Student: A tryptophan sits among histidine, cysteine and isoleucine side chains at this site. It belongs to the type-4 uracil-DNA glycosylase from Zymomonas, our target: MSDNSWGQLKDSLQHCTCCTLYQKATQVVGGEGRKDSPVIFVGEQPGDQEDLAGRPFVGPAGKVFDEILASLEWPREEIYLTNAVKHFKYQMRGRRRIHQTPDVEEVDSCRIWLKAEWRLLRPRLTVALGATAVLSLTGKKQTLSSLRGRILMLKDVAPFIVTYHPSYVLRQPTEEGREKAYHAIQSDLKMAKDFLEKSE

The starting design is a 75-residue minibinder: DDSEFERELQMFKGLLDIIKFLKRDSSDEEREWFKKEFIRQIAKVLRRMERRKDENRDSVRQIIRLAIEMLEILA

The predicted pose of the binder on its target:
């Protein structure tokens, strides 16, 4: 039996006007992956390449994410991957579309889609990739360094893990900084994979 | 614009159908959350229509009917 609810989510999201970001974005970018995945990964928003392709995590940060998953022998097709905000927010700088961090109102307006994804997926673990994902999931802005490196409880009943967004690796000014950021994310995702293997 | 309204209407109908599906396993707290968020989104659409001075009364009635249907489903 097909679950018509995922189709309804996809169709409904295509017409989203919950905030103003749809006006300038090329298209909405929904989540993708296995609909019975035990884990949901939540990023921030589509970037330039994601906006054009209509798929999450296909640009430079997505490649970093893929490298980390590969290093953990964790196939991307085994997870469900989405963003807190479903439309690319940017401003022009010459001909380039420069990413802009979603504000609280934009995150709030988009949260209904993440909630629907979460309820349809029924994951055993939620992984927040960056501060925007934490804001969407918890309702609070929080410092990532104080939250990462351990398993937390979302609303006292749902395990979740917080780590840096993969773009943080790319933004480090030194190779040492990039390696440290990469290994922090890798360590947090290792913990996520181990959690899922133990709770099977 | 009638085409933008039609998109918004299809969005809300889809959300309503998803929430109908989810309600059978929903807690009272979760049902209240969906109710509040659905109404909040409808209110935003209605204010956007008001600001554009786009007074299609049939469009406003259709949006309000969806809000009423949500309240009945989650009652």

Tutor: Its first two helices face the site. Every structure and outcome we discuss is computed, with no binding measured.

Student: The first trial combines R7W, G14S and F21K in the binder's first helix. R7 rests against target H15, G14 grazes target S12, and F21 meets target S5 and L120. What happens?

Tutor: The combination is predicted to be strongly deleterious. No reliable pose emerges. Putting a charge beside the target's greasy L120 may be costly, but any of the substitutions could be responsible.

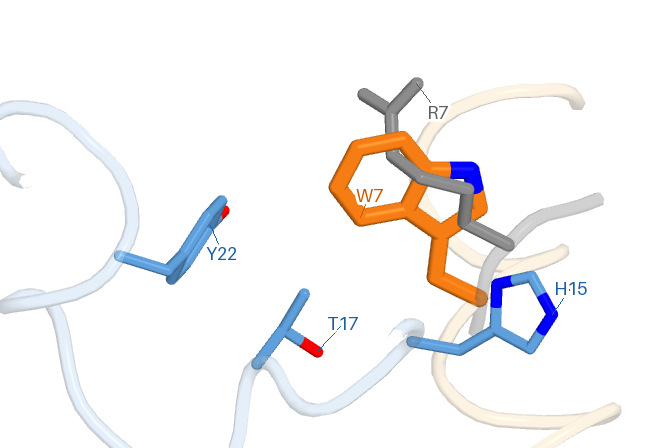
R7W near target H15, T17 and Y22, with old side chains gray, new ones orange and target residues blue. In every panel, a dashed line is a polar contact in that particular model; the text follows the consensus of the predictions, so the two can differ.

Student: What about Q41W in the second helix, where the glutamine lies against target C18?

Tutor: It underperforms in silico. The tryptophan keeps C18 and reaches target I112, while binder L15 loses I112 and binder E30 loses target K115. The bulky ring may displace its neighbors.

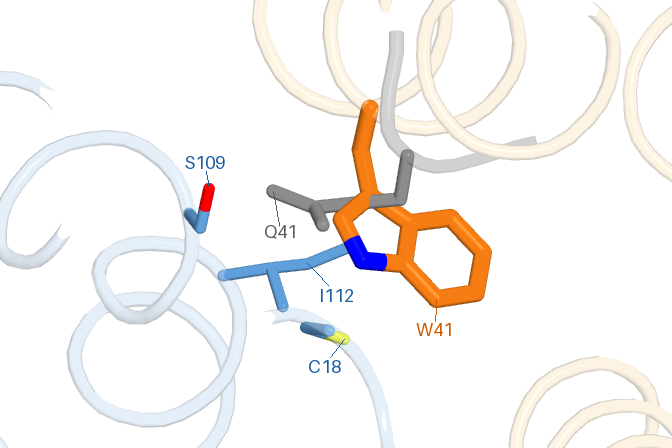
Q41W near target C18, S109 and I112, with the old binder laid onto the new pose.

Student: Next come Q10K and D17K, whose original residues touch target H15 and Q8, respectively.

Tutor: The pair is favored by the calculation and becomes the working design. Both lysines keep the same partners, so the contacts don't explain the gain.

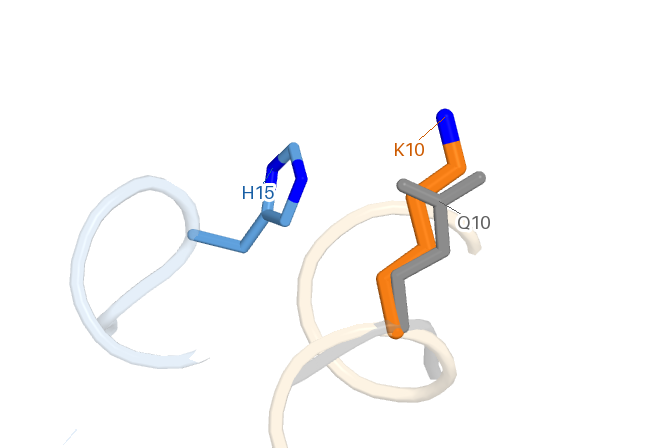
Q10K beside target H15.

Student: Now K17I, F21I and K44R. K17 touches target Q8, F21 spans target S5 and L120, and K44 bonds to the target's C18 backbone and pairs with its E105.

Tutor: This set is disfavored. I17 keeps Q8, but I21 no longer reaches L120, and R44 bonds to the target's T17 backbone without the salt bridge. Either the shorter reach or the lost charge pair could matter.

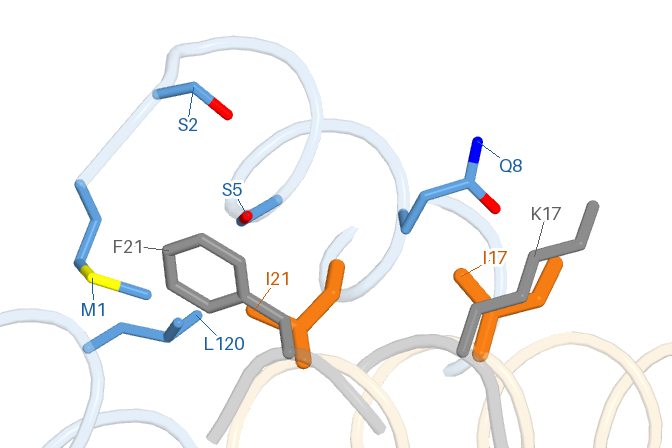
F21I and K17I near target M1, S2, S5, Q8 and L120.

Student: How does E30F fare? The glutamate forms salt bridges with target K115 and R119.

Tutor: It is predicted to be deleterious. Phenylalanine still leans on R119 but cannot balance its charge. Although binder D25 picks up that pairing, an acid at position 30 seems better suited to this basic patch.

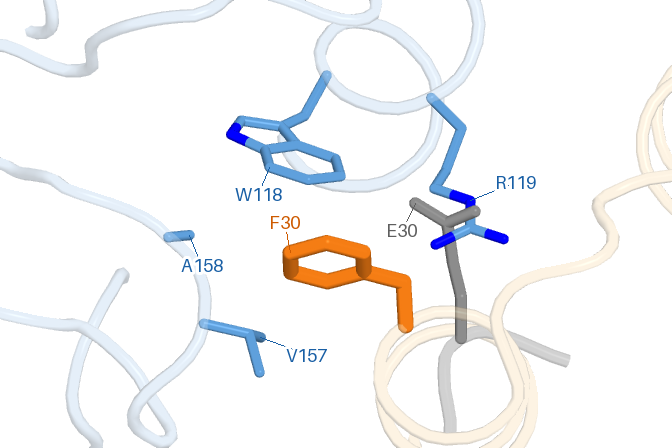
E30F near target W118, R119, V157 and A158, with the old binder laid onto the new pose.

Student: Take M11I, G14A and F34V. M11 nestles among target H15, C16, C18 and W113, G14 skims target S12, and F34 lies on target K115.

Tutor: The calculation heavily disfavors them and finds no trustworthy pose. Branched isoleucine may fit poorly where flexible methionine sits, though crowding at 14 or lost packing at 34 could also contribute.

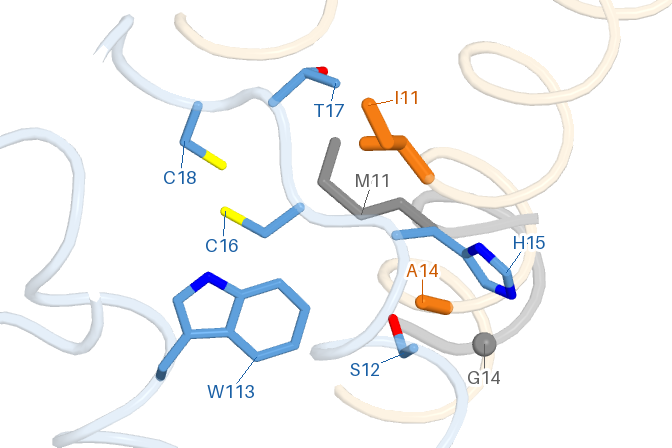
M11I and G14A near target S12, H15, C16, T17, C18 and W113, with the variant laid onto the earlier design's pose.

Student: And K10T, G14L and K17R? The lysines contact target H15 and Q8, and the glycine is just within reach of target S12.

Tutor: They underperform by a wide margin. T10 keeps H15, R17 scarcely meets Q8, and L14 presses against target D11 and S12. Every variant replacing G14 fares badly, suggesting little room there, although none changes it alone.

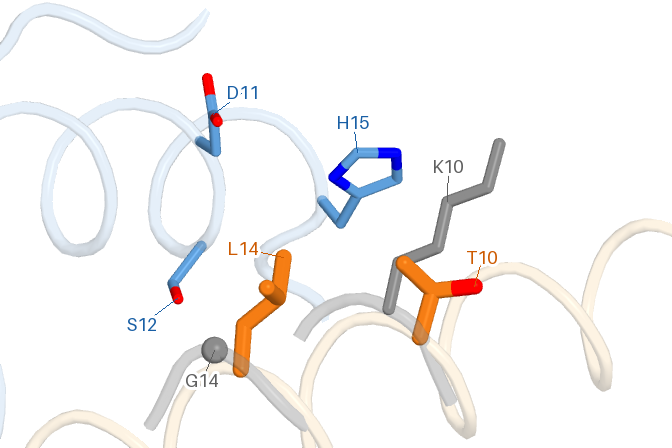
G14L and K10T near target D11, S12 and H15.

Student: Consider L15H, L22M and S26E. L15 sits against target I112 and W113, L22 against target R119 and L120, and S26 hydrogen-bonds to R119.

Tutor: The predicted effect is severely deleterious. The new histidine keeps W113 but loses I112, M22 trades L120 for target A116, and E26 hardly reaches R119. A polar ring probably suits the hydrophobic patch less well than leucine.

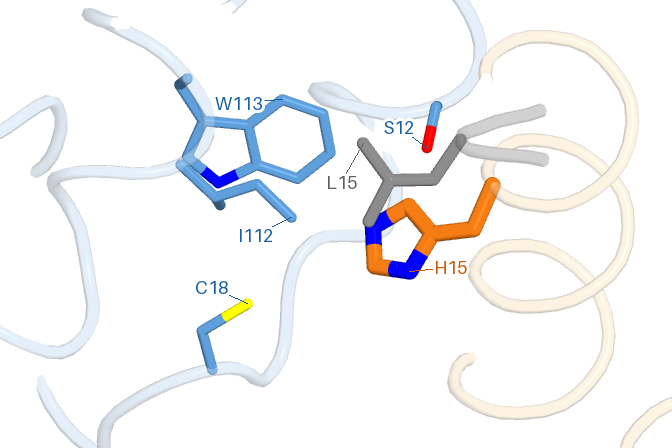
L15H near target S12, C18, I112 and W113.

Student: What of L22F, E30W and F34R? L22 contacts target R119 and L120, E30 pairs with target K115 and R119, and F34 rests on K115.

Tutor: That variant is strongly disfavored. F22 adds target A116, and W30 abandons the salt bridges for target W118, V157 and A158. R34 lands close to R119, so removing an acid while adding a base plausibly causes repulsion.

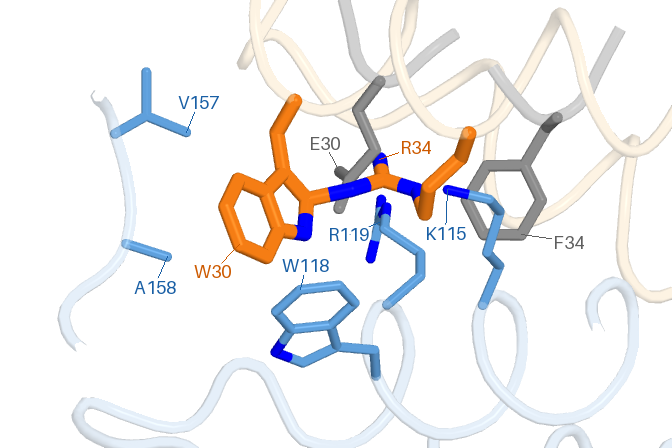
E30W and F34R near target K115, W118, R119, V157 and A158, with the old binder laid onto the new pose.

Student: Then K10E, K17H and L22I, at positions touching target H15, target Q8, and target R119 and L120, respectively?

Tutor: Together they are predicted to be neutral, so the working design stands. E10 and H17 keep their partners, while I22 loses L120. Binder E30 also loses target K115, which cautions against blaming that loss for earlier setbacks.

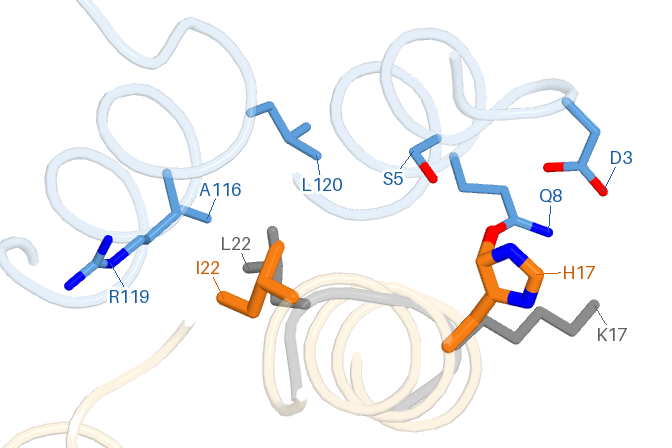
L22I and K17H near target D3, S5, Q8, A116, R119 and L120.

Student: E4S replaces a glutamate that hydrogen-bonds to target Y22. What is the prediction?

Tutor: It outperforms in silico and is carried forward. The serine has no consistent target contact, and binder E8 loses its bond to target T17. The contacts leave this improvement unexplained.

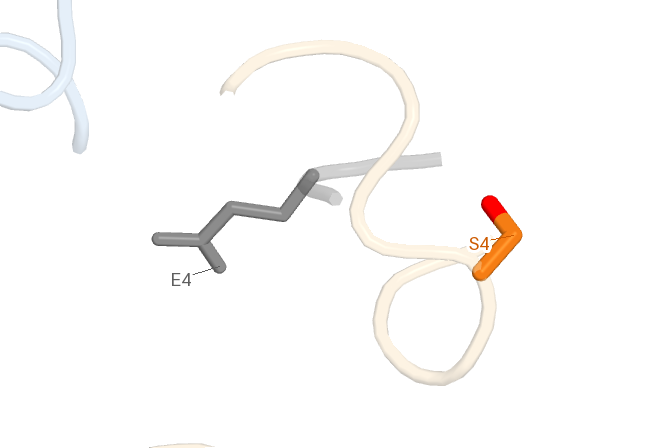
E4S, with the old binder laid onto the new pose.

Student: Now E8S, I39L and Q41H. E8 touches target T17, I39 has no lasting target partner, and Q41 lies against target C18.

Tutor: These are predicted to be beneficial and join the working design. S8 hydrogen-bonds to T17, binder S4 bonds to target Y22, and L39 stays out of contact. H41 keeps C18 and bonds to the target's S109 backbone. A compact polar ring may fit better than tryptophan, though the credit is shared.

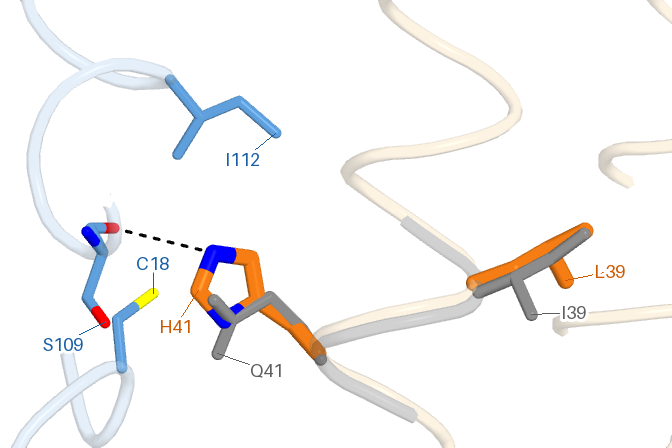
Q41H and I39L, with target C18, S109 and I112.

Student: What about R7H with M11F? R7 touches target H15 and bonds to the target's C16 backbone, and M11 occupies the hollow by target W113.

Tutor: The pair underperforms badly. H7 keeps H15 without the backbone bond. F11 retains methionine's packing partners, but binder K44 loses its bond to target C18. The rigid ring might wedge the helices out of position, or the arginine may be missed.

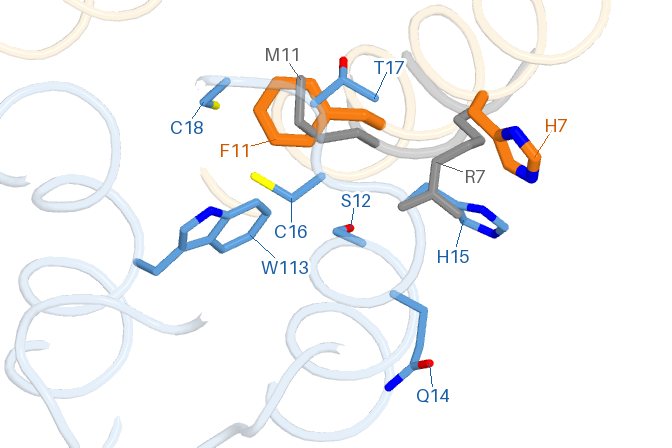
M11F and R7H near target S12, Q14, H15, C16, T17, C18 and W113.

Student: Next are K10Q, R40T and R48T. K10 touches target H15, R40 pairs with target E105 and bonds to the target's D108 backbone, and R48 bonds to its T17 backbone.

Tutor: The calculation disfavors them sharply. Q10 keeps H15, but neither threonine holds a target contact. Position 10 accepts glutamine in the starting design, so losing the arginines' reach and charge is the likelier cause.

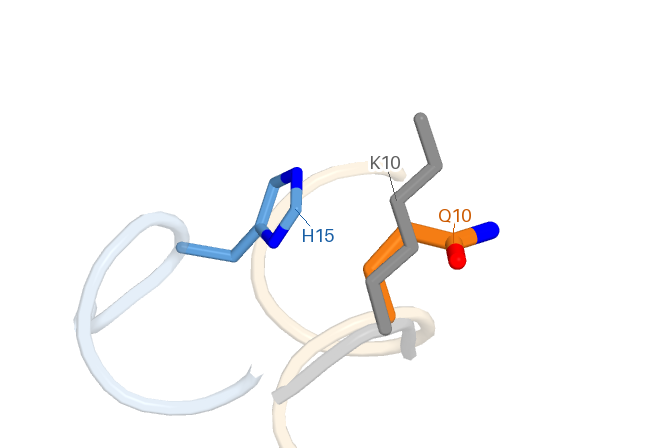
K10Q beside target H15.

Student: How about S4D, S26L and E37A? S4 bonds to target Y22, S26 in the loop bonds to target R119, and E37 brushes target D108 and I112.

Tutor: This set outperforms the working design and replaces it. D4 keeps the Y22 bond, L26 lies along R119, and A37 settles against I112. Added nonpolar contact and removing an acid near D108 may both help.

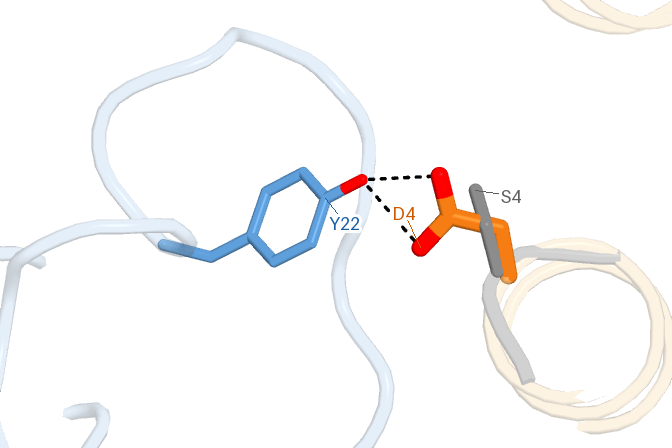
S4D beside target Y22.

Student: And D4Q, R7E and R24T? D4 bonds to target Y22, R7 touches target H15, T17 and Y22 and bonds to the C16 backbone, and R24 has no regular target contact.

Tutor: The prediction is neutral, and they are not adopted. Q4 bonds to and rests on Y22, E7 bonds to H15, and T24 remains uninvolved. This edge apparently accepts different polar arrangements, so arginine at 7 looks replaceable.

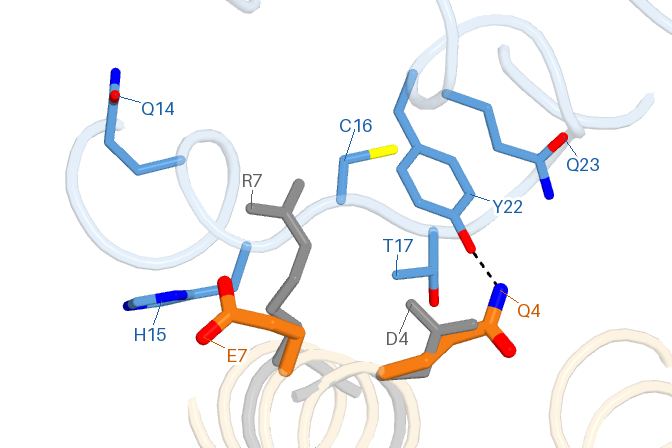
R7E and D4Q near target Q14, H15, C16, T17, Y22 and Q23.

Student: Which design is best overall?

Tutor: The one carrying E4D, E8S, Q10K, D17K, S26L, E37A, I39L and Q41H relative to the start. It far outperforms the starting design in silico, with a confidently predicted interface: DDSDFERSLKMFKGLLKIIKFLKRDLSDEEREWFKKAFLRHIAKVLRRMERRKDENRDSVRQIIRLAIEMLEILA

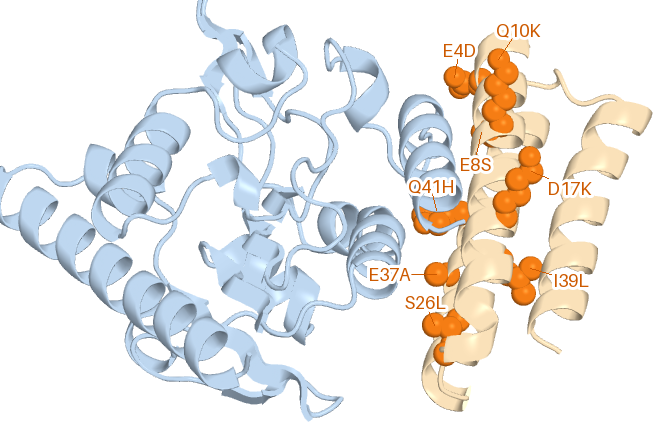
The final complex, with the target pale blue, the binder pale orange and side chains that differ from the start as orange spheres.

Student: So what does this target want from a binder?

Tutor: The predictions favor a hydrophobic center, with binder M11 and L15 against target W113, I18 on target L9, F21 and L22 on target L120, and W33, F34 and A37 around target I112. They favor keeping glycine at 14, an acid at 30 facing target R119, and long basic side chains at 40, 44 and 48. The best design also pairs D25 with target R122, lays L26 on target R119, and offers hydrogen bonds from D4, S8 and H41. Positions 10 and 17 tolerate several polar residues.

The clearest things to avoid are tryptophan at 41 and phenylalanine at 30, each disfavored alone. Combined substitutions also argue, less certainly, against branched or aromatic residues at 11, any side chain at 14, polar residues at 15 or 21, and positive charge at 34.